Reading substitutions in a helicase minibinder

The target is a helicase from Bacteroidota.

Target sequence: MQEIEIINQNLDKEDLLNKLSLSKIRINDYAKLIFDFPTFNYKNSEHKITIAQLTLSSLGLKNGGSFGEIEKAMKSNNFDFCPLEFAPYIRLYYQSQKPSEIIVKNQHPQDSILIFSKPLIMDDNFPKGFYIRNIENTLWLRAYICSDDYFWKPETEIILRIKPCS

Starting binder sequence: GPLEGETPVEHSRRRREKGEVFQDPDNLSPYMTAIGQLYIFQAANPGLSREVNRAVNALLPVAKEKQLEVEAEEDARQ

In silico complex, binder last:
């Protein structure tokens, strides 16, 4: 398992969106709603986090799981939610992400990576968080809506925060 | 919840097949944008949460239907 350090650049909304645009990273309308949310924390006291990318099956979810099942498995393995405000910096780090060849509807896309974060609100009609994908050589930071009962496949790639040792 | 006698695996498969939808359209209809903006307003004005919830519940069925139309049009262009 590779551990990756992500540094918070403390960009405000305007500078963050500009940096994404300059890196040719697109966002969908659900992502814009998260960026406009009043408690979305552009400036975090944390200067850096350590993340890992793994499959749900390697986390112990051999048959996949729901949001709550992923949360339980993550906590049992000394992982934590990735803070939402780090998702743009994770997207900026993953610029070599391979393009997805299959476009699926109403499901988490194949070859995309879920950035597993605690939602801003507990309503299934507001975006829960971000995921990243590459569509026809366009890098995306996208937000998604699903119910708490939505079921992710065991091969789903997720990014989790590694809890500090101290 | 799980049906009687159903394994955790069988339960998870049935939920998927009966299916909640993972939604991530490129664009939102104005109605779904309004739902999002109501939640943003509620976060900035927590004393009005009950009023906002009532407005969301009233608008949401129409917003979901209109969003399906936007997504269908996006699919047709691809």
């Amino acid at each position: 398992m590779q551990e990756i350090e992500i540094i918070n650049q403390n960009l405000d909304k305007e500078d963050l969106l500009n940096k994404l645009s300059l890196s040719k990273i697109r966002i969908n309308d659900y992502a814009k709603l998260i960026f406009d949310f009043p408690t979305f924390n552009y400036k975090n006291s944390e200067h850096k986090i350590t993340i890992a990318q793994l499959t749900l099956s390697s986390l112990g979810l051999k048959n996949g799981g729901s949001f709550g099942e992923i949360e339980k498995a993550m906590k049992s393995n000394n992982f934590d939610f990735c803070p939402l405000e780090f998702a743009p910096y994770i997207r900026l780090y993953y610029q070599s992400q391979k393009p997805s060849e299959i476009i699926v509807k109403n499901q988490h896309p194949q070859d995309s990576i879920l950035i597993f974060s605690k939602p801003l609100i507990m309503d299934d009609n507001f975006p829960k968080g971000f995921y990243i994908r590459n569509i026809e050589n366009t890098l995306w930071l996208r937000a998604y809506i699903c119910s708490d009962d939505y079921f992710w496949k065991p091969e789903t790639e997720i990014i989790l925060r590694i809890k500090p040792c101290s | 919840g799980p049906l009687e006698g159903e394994t955790p695996v069988e339960h998870s498969r049935r939920r998927r097949e009966k299916g909640e939808v993972f939604q991530d359209p490129d664009n939102l209809s104005p109605y779904m944008t309004a739902i999002g903006q109501l939640y943003i307003f509620q976060a900035a004005n927590p004393g009005l949460s009950r009023e906002v919830n009532r407005a969301v519940n009233a608008l949401l069925p129409v917003a979901k239907e209109k969003q399906l139309e936007v997504e269908a049009e996006e699919d047709a262009r691809q």

All structures and effects described here are computed predictions, not measurements, and may not reflect real binding.

What does F22G+K64P+D75E do to the starting binder? Its loop residue F22 nestles among target Q107, H108, Y131, Y144, Y150 and W152, while in helix 3, K64 hydrogen-bonds to target N125 and D75 forms a salt bridge with target K105.

Result: Predicted binding is much weaker, so the start remains the incumbent. G22 and E75 make no lasting contact, P64 only grazes N125, and the binder repositions. Emptying the aromatic pocket is a likely cause, though proline may also strain the helix.

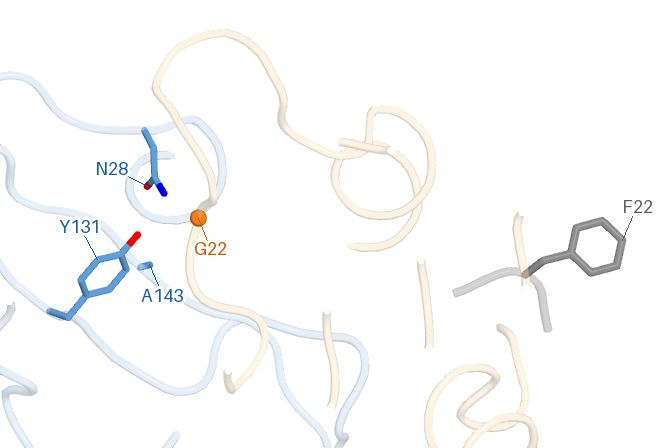
F22G near target N28, Y131 and A143, with the old binder overlaid on the new pose, the old side chain gray, the new one orange and target residues blue. These views use one predicted model apiece and draw its polar contacts as dashes; the text counts only contacts that most of the models share.

How does D75Y alone fare, replacing the binder's partner for target K105?

Result: It is predicted to be deleterious and is dropped. Y75 finds no stable partner, and an uncharged ring cannot supply the salt bridge, which probably explains the loss.

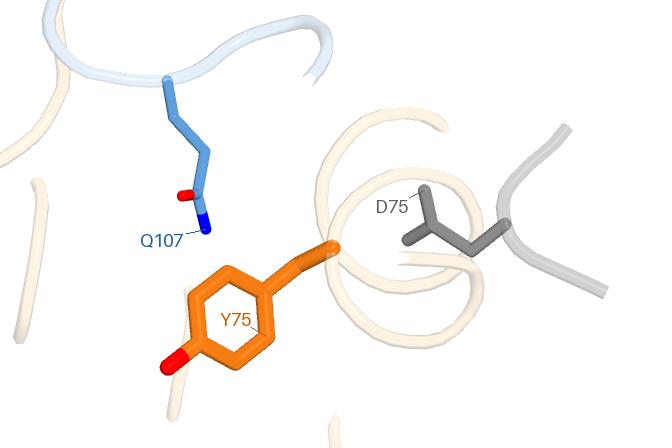
D75Y near target Q107, with the old binder overlaid on the new pose.

What follows from R16E, a charge reversal at a helix 1 position with no lasting target contact?

Result: This variant is expected to enhance affinity and becomes the incumbent. E16 also stays clear of the target. Binder V21 gains backbone hydrogen bonds to target S147, while binder F22 loses its backbone bond to target N106 and binder D24 its salt bridge to target R142. These contacts do not clearly explain the gain.

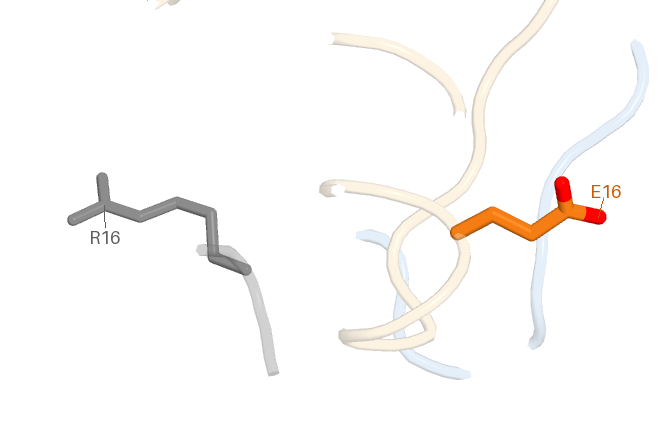
R16E, with the old binder overlaid on the new pose and no target residue close enough to draw.

How does E16R+Q23L+Y39H compare? Binder E16 is off the interface, and Q23 touches target N106 and I145, bonding to the latter backbone to backbone. Y39, in helix 2, lies against target I121, D123, N125 and F126 and hydrogen-bonds to D123.

Result: It scores below the incumbent. R16 brushes N106, L23 keeps the glutamine's contacts, and H39 loses N125 and the bond to D123. Undoing R16E may be enough to account for this.

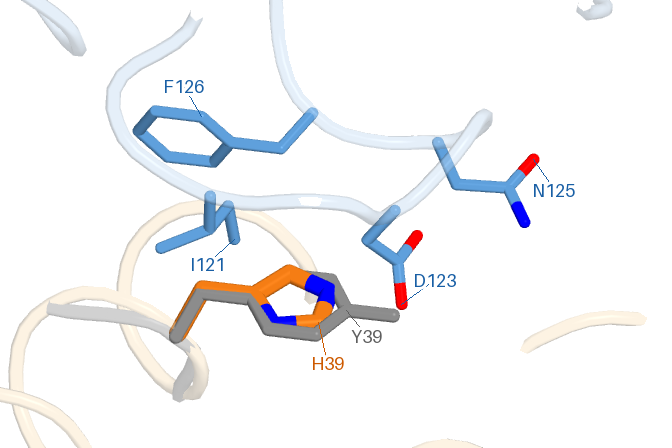
Y39H with target I121, D123, N125 and F126.

What about K18R+V21P+E71R? Binder K18 skims target D149, V21 bonds through its backbone to target S147, and E71 hydrogen-bonds to target N106.

Result: The combination is predicted to be neutral, and the incumbent stays. R18 loses contact, P21 lacks the S147 bonds, and R71 only grazes target K105 and N106. The lost bonds may be dispensable, or offset by new contacts such as binder S12 against target F151.

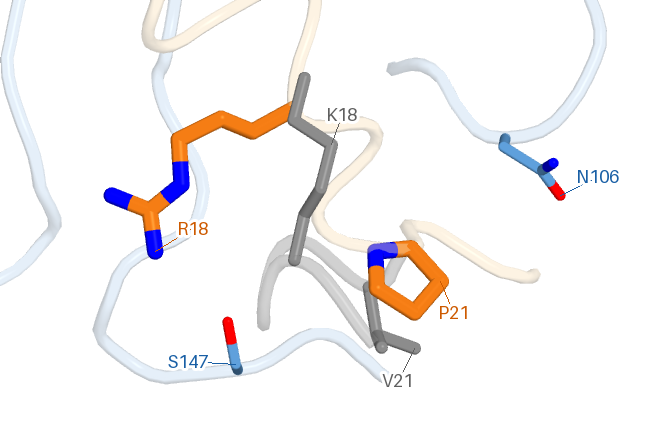
V21P and K18R with target N106 and S147.

Does M32Q matter, given that this helix 2 methionine only brushes target Y30?

Result: The variant is predicted to bind worse and is set aside. Q32 has no stable contact, and the bonds between binder V21 and target S147 disappear. Such small local changes leave the cause unclear.

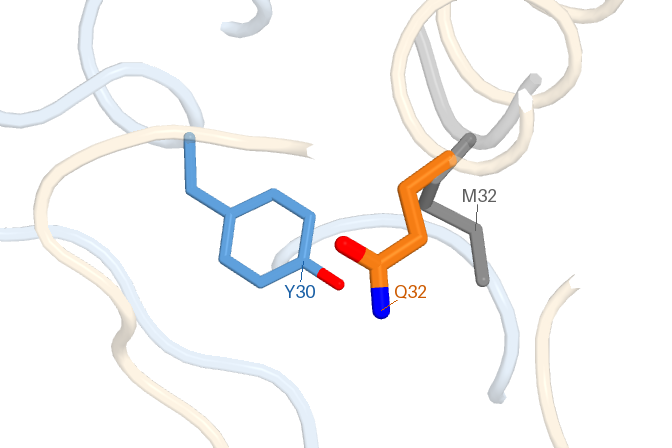
M32Q with target Y30.

What happens with D24W? This binder loop aspartate sits against target Y131 and Y144 and hydrogen-bonds to Y131 and the R142 backbone.

Result: It is expected to reduce affinity sharply and is not kept. W24 retains a bond to Y131 but reaches target H108, P109 and W152, and the binder settles differently. The bulky ring probably competes for the pocket used by binder F22.

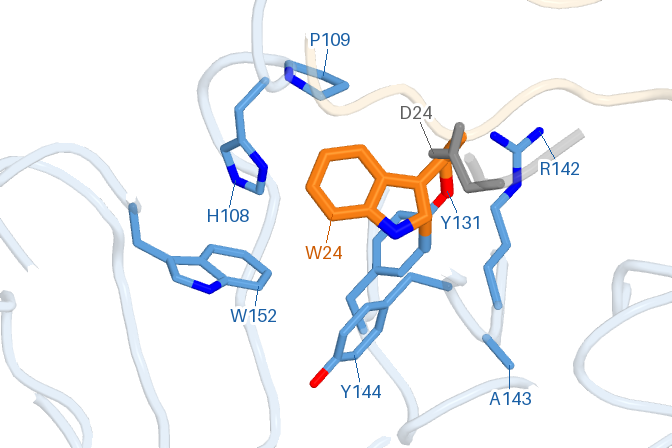
D24W with target H108, P109, Y131, R142, Y144 and W152.

How does Q23F+I35W+E71D fare? Binder Q23 pairs with the backbone of target I145, I35 lightly touches target N125, and E71 bonds to target N106.

Result: It scores far below the incumbent. F23 loses the I145 bond and lies against target H108, Y144, Y150 and W152 as the binder moves. W35 makes no lasting contact, and D71 just reaches N106. A second ring entering the F22 pocket may pull the loop out of register, though no substitution is isolated.

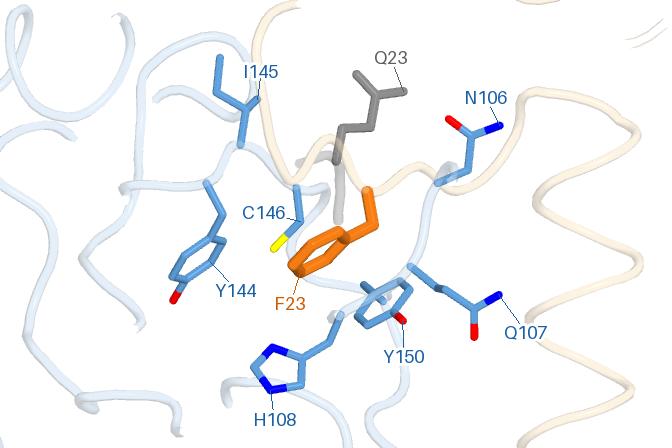
Q23F with target N106, H108, Y144, I145 and Y150, the old binder overlaid on the new pose.

What is the effect of V21H, where the binder's loop backbone bonds to target S147?

Result: Predicted binding is essentially unchanged, so the incumbent stands. H21 keeps the backbone-to-backbone bond, suggesting that the side chain here matters little.

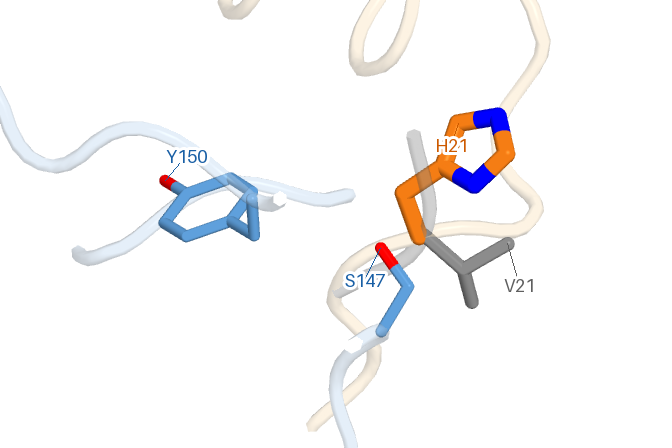
V21H with target S147 and Y150.

What does R15L+N27Q+L60K do? Binder R15, in helix 1, hydrogen-bonds to the backbone of target N106, N27 grazes target D29, and L60, in helix 3, rests against target N125.

Result: The set is predicted to be strongly deleterious and is discarded. Each new residue only brushes its predecessor's partner. Leucine cannot make the arginine's hydrogen bond, and lysine is a poor replacement for nonpolar packing, so either could contribute.

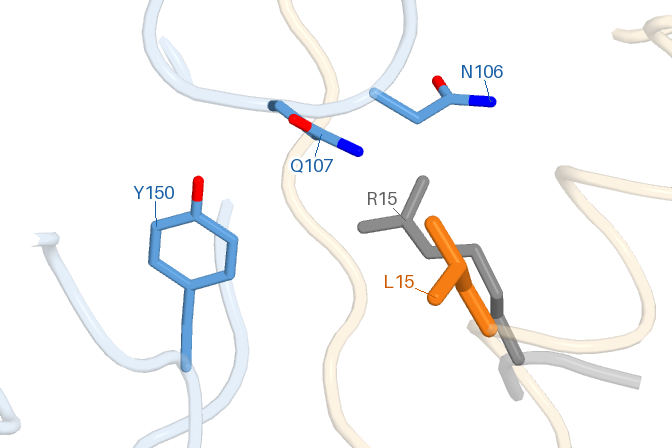
R15L with target N106, Q107 and Y150.

How does M32Q+T33Q+Y39H in helix 2 compare? Binder M32 and T33 skim target Y30 and L33 respectively, and Y39 bonds to target D123 beside I121, N125 and F126.

Result: Predicted binding is stronger, and this becomes the incumbent. Both glutamines remain peripheral, while H39 keeps I121, F126 and the D123 bond. In the binder loop, F22 regains its backbone bond to target N106, and D24 recovers its salt bridge to target R142 and bonds to the target N28 backbone, although V21 releases target S147. A reseated loop may explain the gain. M32Q alone scored lower, so context seems to matter, but no single substitution can take the credit.

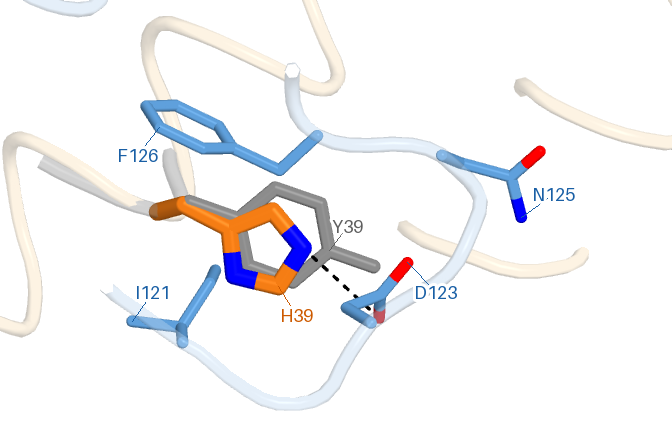
Y39H with target I121, D123, N125 and F126.

What about L28N? This binder loop leucine lies against target D29, Y30 and L33, with a backbone bond to D29.

Result: It is expected to reduce affinity, leaving the incumbent in place. The asparagine keeps D29 and Y30 but loses L33, probably because a short polar side chain covers this hydrophobic patch poorly.

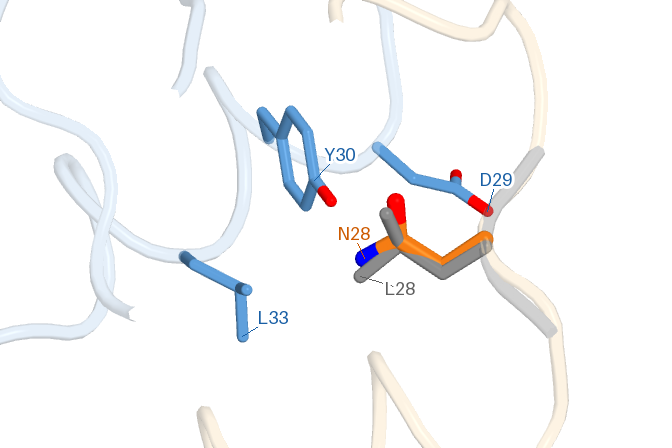
L28N with target D29, Y30 and L33.

What follows from E17M+K18R+I40G? Binder E17 and K18 graze target D149, while I40, in helix 2, fits against target L33, D36, F37 and F126.

Result: The variant is predicted to bind much worse and is dropped. M17 stays marginal, R18 loses contact, and G40 only brushes target F37 and P38. K18R already appeared in a neutral variant, so the likelier cause is glycine, which removes hydrophobic packing and can loosen a helix.

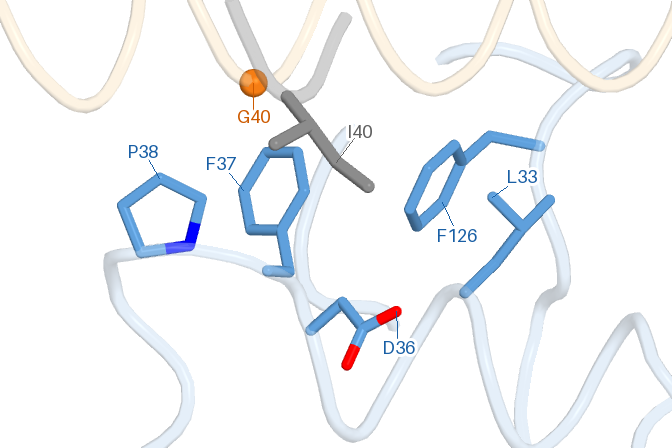
I40G with target L33, D36, F37, P38 and F126.

How does R15N+L28D+I40V fare? Binder R15 now only skims target N106, L28 covers target D29, Y30 and L33, and I40 meets target L33, D36, F37 and F126.

Result: It scores well below the incumbent, by a large margin. N15 brushes target Q107 and F151, D28 keeps only Y30, and V40 loses L33 and F37. Both hydrophobic contacts with L33 are gone, and D28 may also be repelled by target D29, though these effects cannot be separated.

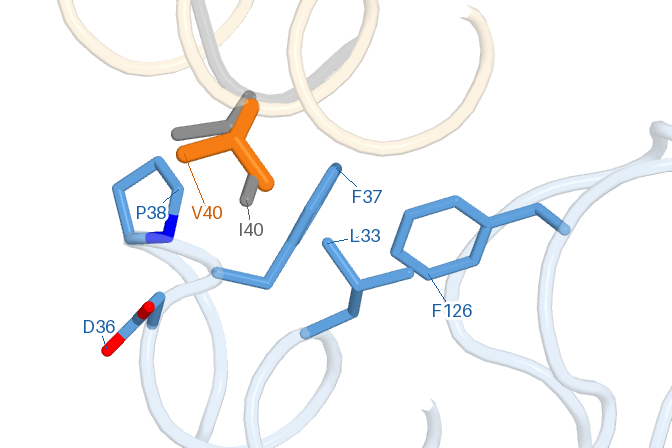
I40V with target L33, D36, F37, P38 and F126.

What does F22Q+Q37A+H39F do? Binder F22 fills the pocket lined by target Y131, Y144, Y150 and W152, Q37 grazes target L33, and H39 bonds to target D123.

Result: Predicted binding is far weaker, and the incumbent is retained. Q22 touches only target H108, Y144 and Y150, and A37 makes no lasting contact. F39 keeps its packing but cannot hydrogen-bond to D123. As with F22G, losing the ring at 22 is the leading suspect.

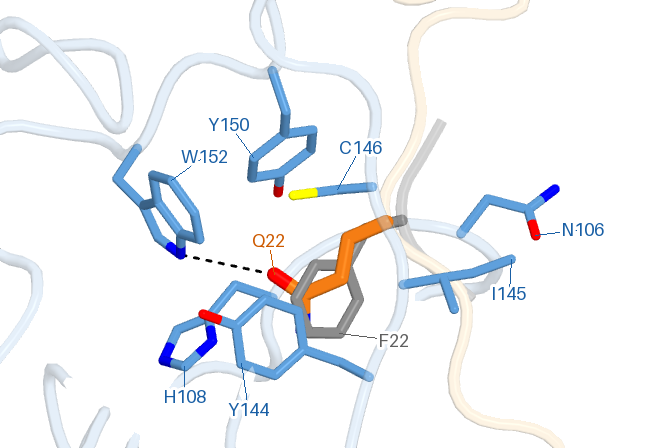
F22Q with target N106, H108, Y144, Y150 and W152.

The best design overall is R16E+M32Q+T33Q+Y39H, which has a confidently modelled interface and is predicted to bind better than the start.

Final binder sequence: GPLEGETPVEHSRRREEKGEVFQDPDNLSPYQQAIGQLHIFQAANPGLSREVNRAVNALLPVAKEKQLEVEAEEDARQ

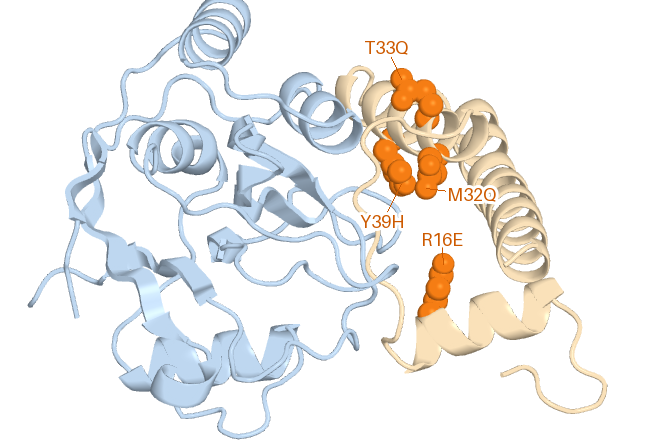
The final complex, with the target pale blue, the binder pale orange and side chains that differ from the start as orange spheres.

The predictions favor a binder anchored by its loop at positions 22 to 28: an aromatic ring at 22 in the pocket of target Y131, Y144, Y150 and W152, backbone pairing from 23 to target I145, compact acids at 24 and 26 beside target R142, and leucine at 28 against target Y30 and L33. On the binder's helices they favor isoleucine at 40 against target L33, F37 and F126, a hydrogen-bonding ring at 39 facing target D123, and aspartate at 75 for target K105. Glutamate is preferred to arginine at 16, while 21 appears tolerant. They argue against extra aromatic bulk at 23 or 24, and against smaller or more polar side chains at 22, 28 and 40, although several of these lessons rest on combined substitutions.